Biochemist: Which surface of the target, a bacterial MoaD/ThiS family protein, does this 64-residue minibinder cover?

Target: MPATIEIRAFMGLSELFRERGWTSPMSLDVPPETTGEELLARLDVTRDQVEVVFVNGKASAPEHAVVRPGDRVALAPPGVPGPYRVLLGFRNMG

Starting binder: SDKEKTKKAVKEAIKELRKERKKSGGKFSSKETAEFKRIARFLLDIAEFLELKKLIKQFRKLLQ

Here is the predicted structure of the unmutated complex.
Amino acid sequence: MPATIEIRAFMGLSELFRERGWTSPMSLDVPPETTGEELLARLDVTRDQVEVVFVNGKASAPEHAVVRPGDRVALAPPGVPGPYRVLLGFRNMG
Amino acid sequence: SDKEKTKKAVKEAIKELRKERKKSGGKFSSKETAEFKRIARFLLDIAEFLELKKLIKQFRKLLQ
């Protein structure tokens, strides 16, 4: 039985969710060990629209993120404020 | 844990944002206002994601 993640949109990305008729947060069925890149593909969004994937509070670039059923996930667009990026660990996302 | 590190960073970032707004006397230029709102939106989003209830309440008061 497929299981879900909880996914939400940060900042202006919430407007994209609204335009597509999605709630934030929403549940999304995913295969086990879905990569961040696969997640973006399933949502039909691009790296131009999503720079950071949070999984259970850990920030990663999409190519480094892995989500599993039961995870709490958030997506953030490009343009997270620069001084706070280092504080929140965005630097290690390459 | 990564969640605790993020929580601490969010708390520190909100303190810095309060300091900046207090320092300006609540008077920002149009450019500063836009940047303040962008930072504030991000901090509120991550605080809600991490379910930091007390911090959310304090931060929303700051934005009023």

Structural biologist: A largely hydrophobic one. The binder's second helix crosses the target's strand residues Phe10 and Phe54 and reaches the loop around Val80, while its first helix lies against the target's Gly57, Tyr84, Leu87 and Leu88. Every structure and outcome here comes from prediction, with no binding measured. Each mutant is compared with the parent, the best binder design so far.

Biochemist: What happens with tryptophan in place of the binder's Ile46, which rests against the target's Phe10 and Phe54?

Structural biologist: The mutant ranks lower and cannot be placed reliably on the target. The indole is probably too bulky for the space beside those rings.

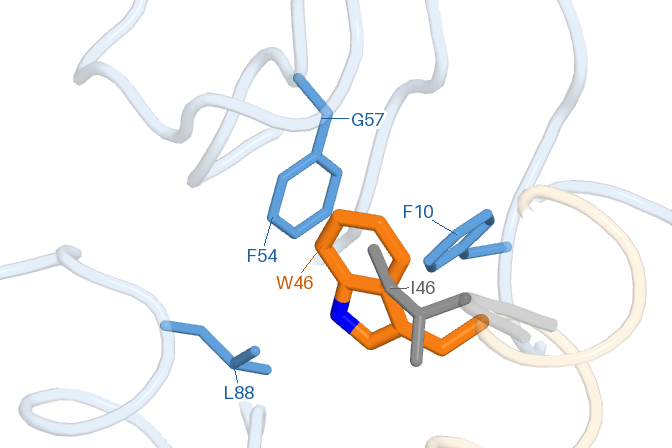
Tryptophan in place of Ile46 near Phe10 and Phe54, with the old side chain gray, the new one orange and target residues blue. Throughout, dashed lines are the polar contacts of just the one model drawn; the text follows the consensus of the predictions, so the two can differ.

Biochemist: Take glutamine in place of Lys3, which grazes the target's Asn56, and proline in place of Phe42, which nestles among its Phe10, Met11, Phe54, Val80, Leu88 and Phe90.

Structural biologist: Predicted affinity falls sharply, and the binding arrangement becomes uncertain. I suspect proline, which removes a central ring and tends to break helices, although the changes aren't separated.

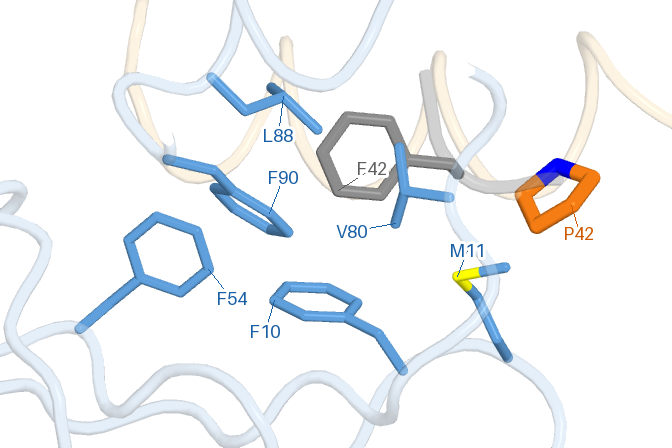
Proline in place of Phe42, with the target's Phe10, Met11, Phe54 and Val80.

Biochemist: How about leucine in place of Arg38 and isoleucine in place of Leu50? Arg38 meets the target's Met11 and hydrogen-bonds to its Gly79 backbone; Leu50 just brushes its Gly57.

Structural biologist: That pair underperforms in silico, with no dependable model of the complex. Leucine's side chain cannot make the hydrogen bond, but either change could be responsible.

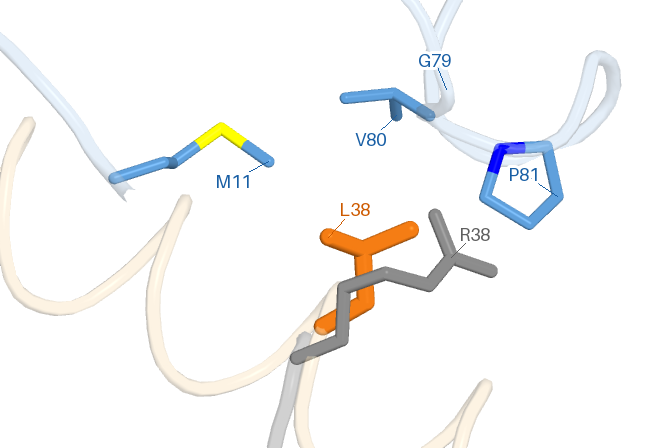
Leucine in place of Arg38, beside the target's Met11 and Gly79.

Biochemist: And tyrosine in place of that same Arg38, alone?

Structural biologist: It is expected to be a stronger binder and becomes the parent. Tyr38 lies against the target's Met11, Gly79 and Val80 and hydrogen-bonds to its Pro78 backbone. A broad ring with a polar tip seems to suit a loop offering both nonpolar surface and exposed backbone.

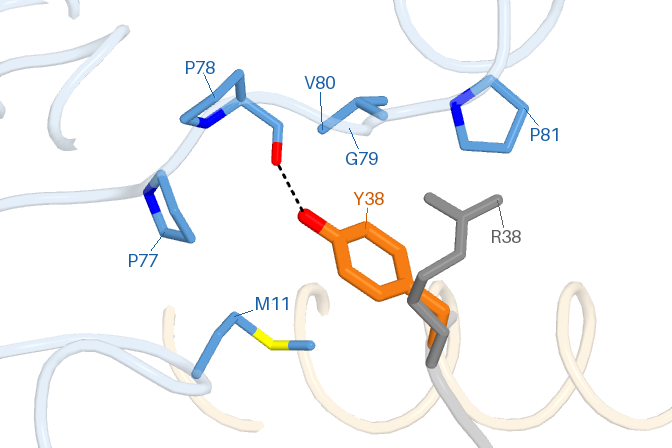
Tyrosine in place of Arg38, with the target's Met11, Pro78, Gly79 and Val80.

Biochemist: Consider phenylalanine in place of Ile39, which contacts the target's Pro81 and Tyr84, with leucine in place of Glu51, now only skimming its Arg72.

Structural biologist: They are predicted to destabilize the complex greatly. Phe39 adds the target's Val80 and Leu88 to its neighbors, but Leu51 finds no steady partner, and the binder's Asp2, Ala13 and Glu35 each lose a contact. The ring may wedge the partners apart, though the leucine could also matter.

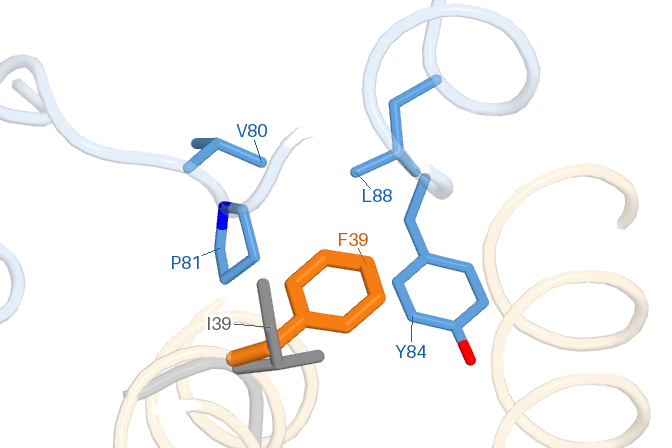
Phenylalanine in place of Ile39, among the target's Val80, Pro81, Tyr84 and Leu88.

Biochemist: Glu12 hardly reaches the target's Leu87. What does lysine in place of Glu12 do?

Structural biologist: Predicted affinity is essentially unchanged, so the parent stays. Lys12 is just as peripheral, which probably explains why reversing the charge matters so little.

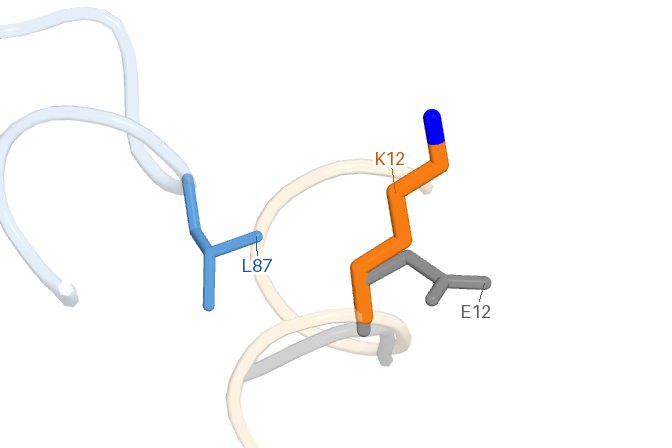
Lysine in place of Glu12, near the target's Leu87.

Biochemist: What about proline in place of Asp2, which touches the target's Gly57 and Lys58, and tyrosine in place of Glu20, which hydrogen-bonds to its Tyr84?

Structural biologist: The mutant ranks about level and isn't kept. Pro2 retains only the Lys58 contact, and Tyr20 scarcely meets Tyr84. The lost interactions look dispensable, and proline is usually tolerated at the start of a helix.

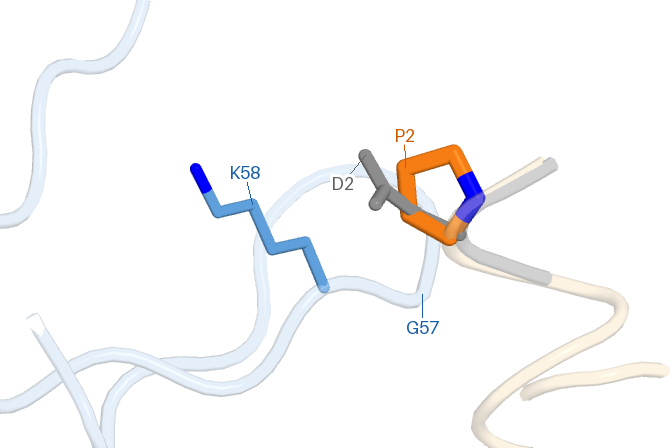
Proline in place of Asp2, beside the target's Gly57 and Lys58.

Biochemist: Suppose we have leucine in place of Ala13, which sits against the target's Tyr84, and alanine in place of Leu50, at the fringe of its Asn56 and Gly57.

Structural biologist: That is expected to be a much weaker binder, and no convincing arrangement emerges. Leu13 may crowd Tyr84, Ala50 may leave a gap within the binder, or both.

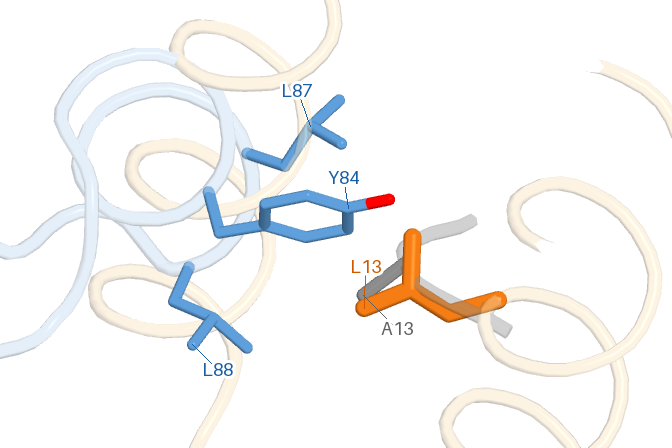
Leucine in place of Ala13, laid onto the parent's pose near the target's Tyr84, Leu87 and Leu88.

Biochemist: Phe49 contacts the target's Arg8, Phe10, Phe54, Arg72, Val73 and Ala74, and its backbone hydrogen-bonds to Arg72. How does leucine in place of Phe49 fare?

Structural biologist: It ranks far lower. Leu49 keeps the backbone bond but no longer nestles against Arg72 and Val73, and a regained salt bridge between the binder's Glu51 and Arg72 doesn't compensate. The site seems to need the breadth of a flat aromatic ring.

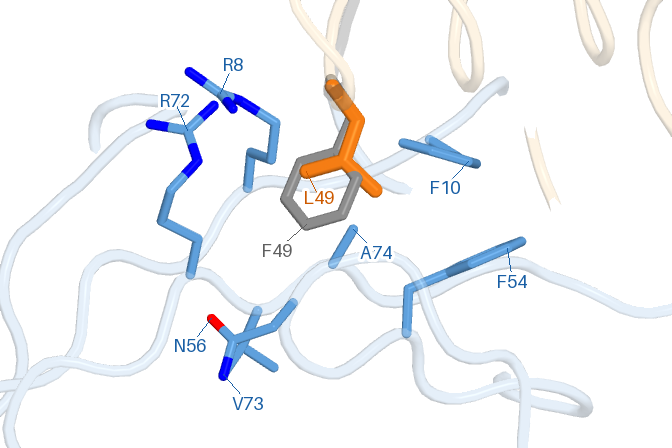
Leucine in place of Phe49, with the target's Arg8, Phe10, Phe54, Arg72 and Val73.

Biochemist: And isoleucine in place of Thr6, which hydrogen-bonds to the target's Gly57 backbone?

Structural biologist: Predicted affinity falls steeply, and the binder's placement becomes unreliable. Isoleucine is similarly branched but larger and has no hydroxyl, so it probably leaves that backbone group without a partner.

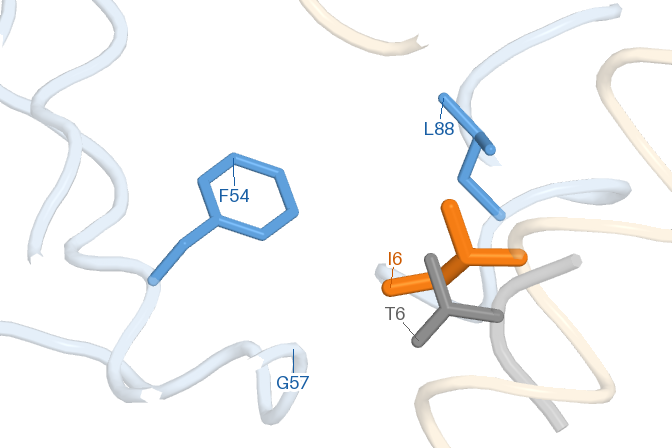
Isoleucine in place of Thr6, near the target's Phe54, Gly57 and Leu88.

Biochemist: What about threonine in place of Ile39, the neighbor of the target's Pro81 and Tyr84?

Structural biologist: It outperforms the parent in silico and is carried forward. Thr39 keeps only Tyr84, while the binder's Ile46 takes over from Phe42 in touching the target's Leu88. A smaller side chain may let the helix settle more comfortably, though the contacts alone don't explain the gain.

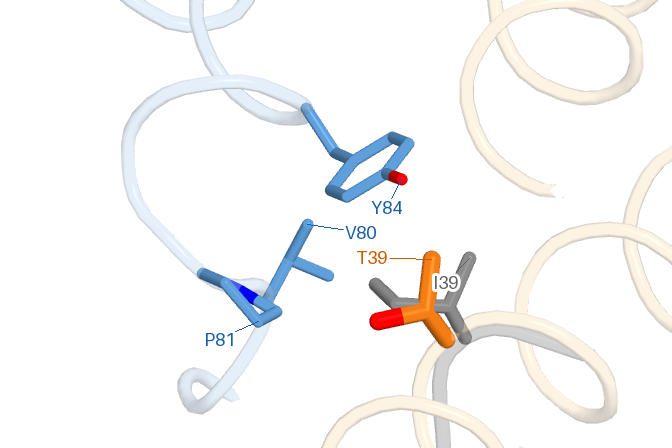
Threonine in place of Ile39, with the target's Val80, Pro81 and Tyr84.

Biochemist: Leu50 still only brushes the target's Asn56 and Gly57. What does isoleucine in place of Leu50 do by itself?

Structural biologist: The change is predicted to destabilize the complex severely. Ile50 grazes only Gly57, and farther away the binder's Glu16 and Leu17 lose the target's Tyr84. Branching next to the backbone may disturb how the binder's helices fit together. It could also account for the earlier result with Leu38.

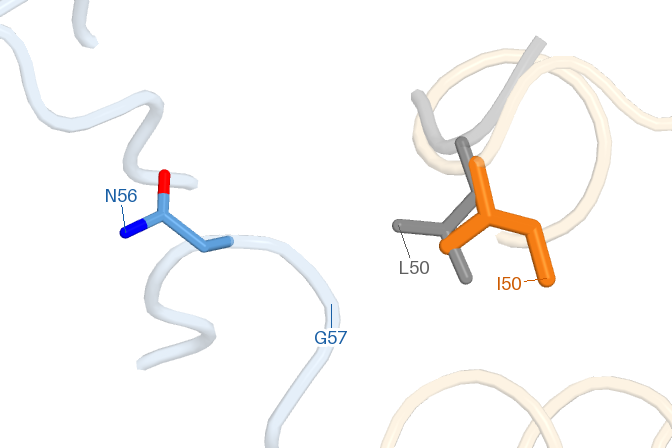
Isoleucine in place of Leu50, beside the target's Asn56 and Gly57.

Biochemist: And lysine in place of Glu51, the loop residue in marginal contact with the target's Arg72?

Structural biologist: It underperforms badly in silico. Lys51 brings a positive charge near Arg72, but contacts also shift across both interface helices, so I can't put the loss down to repulsion alone.

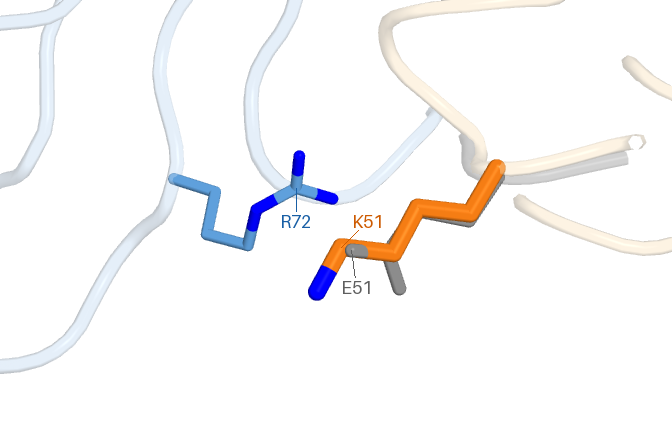
Lysine in place of Glu51, near the target's Arg72.

Biochemist: Take isoleucine in place of Val10, which just reaches the target's Leu88, and isoleucine in place of Thr39, which touches its Tyr84.

Structural biologist: The mutant is expected to be a far weaker binder. Ile10 remains marginal and Ile39 adds the target's Val80, but the binder's Tyr38 loses Val80 and Ile46 loses Leu88. Undoing the threonine plausibly contributes, although Ile10 may crowd the binder's core too.

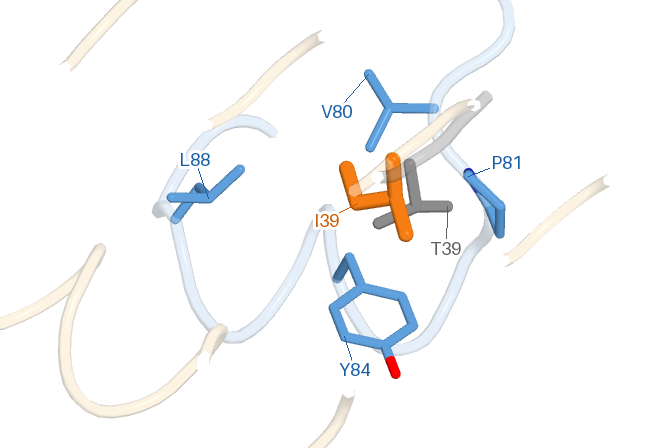
Isoleucine in place of Thr39, with the target's Val80, Pro81 and Tyr84.

Biochemist: How about arginine in place of Glu16 and tyrosine in place of Phe42? Glu16 lies along the target's Tyr84 and Leu87, and Phe42 now sits among its Met11, Ala76, Val80 and Phe90.

Structural biologist: Predicted affinity rises, and both changes enter the parent. Arg16 keeps the old contacts and extends to the target's Pro83. Tyr42 preserves the ring's contacts and adds a hydrogen bond to the target's Pro77 backbone. Either the longer reach or the hydroxyl could be helping.

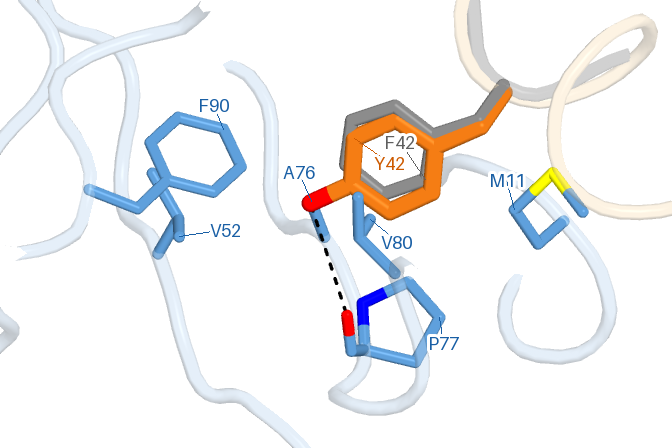
Tyrosine in place of Phe42, among the target's Met11, Ala76, Pro77, Val80 and Phe90.

Biochemist: Consider arginine in place of Glu51, still at the edge of the target's Arg72, with leucine in place of Phe59, a third-helix residue with no steady target contact.

Structural biologist: The pair is predicted to stabilize the complex and is retained. The contacts don't explain it: Arg51 puts like charge near Arg72, as lysine does, and Leu59 stays off the interface. Leu59 might improve the binder's own core, but neither change can claim the credit.

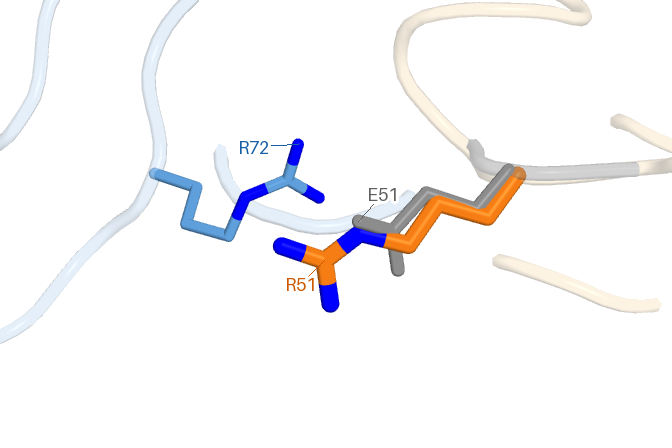
Arginine in place of Glu51, near the target's Arg72.

Biochemist: What about arginine in place of Glu12, bordering the target's Leu87, and asparagine in place of Asp45, which touches its Phe10 and hydrogen-bonds to its Met11 backbone?

Structural biologist: They rank about even with the parent, which stays. Arg12 remains peripheral and Asn45 makes both of aspartate's interactions, suggesting that hydrogen bonding matters more than charge at position 45.

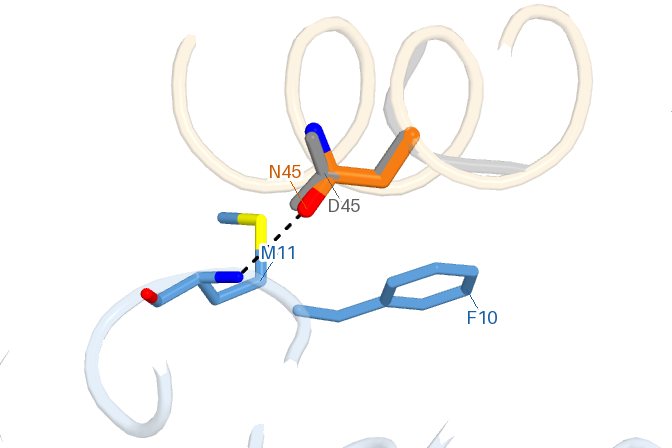
Asparagine in place of Asp45, with the target's Phe10 and Met11.

Biochemist: And glutamine in place of Phe49, whose ring still spans the target's strands from Arg8 and Phe10 to Phe54 and Ala74?

Structural biologist: It ranks lower. Gln49 hydrogen-bonds to the target's Arg8 and keeps Phe10, Ala74 and its backbone bond to Arg72, but loses Phe54 and Val73. One new polar interaction apparently cannot replace the ring's coverage.

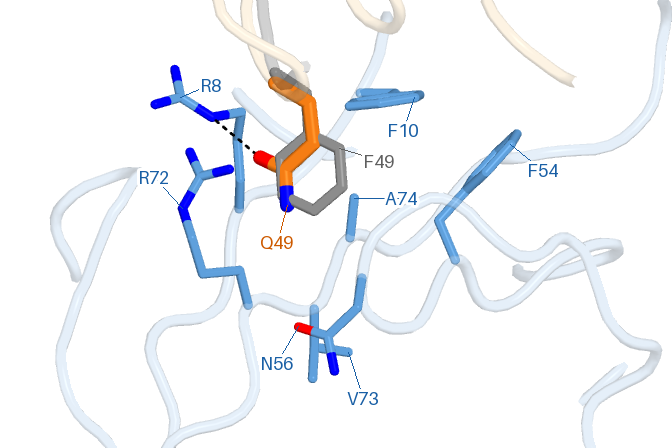
Glutamine in place of Phe49, with the target's Arg8, Phe10, Phe54 and Ala74.

Biochemist: Which design comes out best overall?

Structural biologist: The one carrying Arg16, Tyr38, Thr39, Tyr42, Arg51 and Leu59. It ranks far higher than the starting binder, with a confidently predicted interface.

Final binder: SDKEKTKKAVKEAIKRLRKERKKSGGKFSSKETAEFKYTARYLLDIAEFLRLKKLIKQLRKLLQ

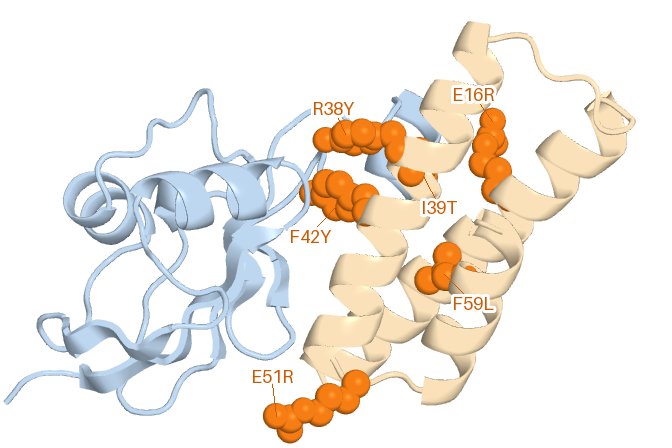
The final complex, with the target pale blue, the binder pale orange and side chains that differ from the start as orange spheres.

Biochemist: So what does this target want from a binder?

Structural biologist: The predictions favor aromatic rings along the binder's second helix: Phe49 over the target's strands, Tyr42 beside its Val80 and Phe90, and Tyr38 reaching its Pro78 backbone. Tyr42's own hydrogen bond is less certain, since it doesn't persist in the final model. They also favor a medium-sized hydrophobe at binder position 46 and small residues at 39 and probably 13, facing the target's Tyr84, where Arg16 also fits. Hydrogen-bonding side chains suit positions 6 and 45, opposite the target's Gly57 and Met11 backbones.

They argue against extra bulk at 39 or 46, losing the ring at 49 or the hydroxyl at 6, replacing Leu50 and, probably, proline in mid-helix. Charge seems unimportant at 12, and position 51 follows no simple charge rule.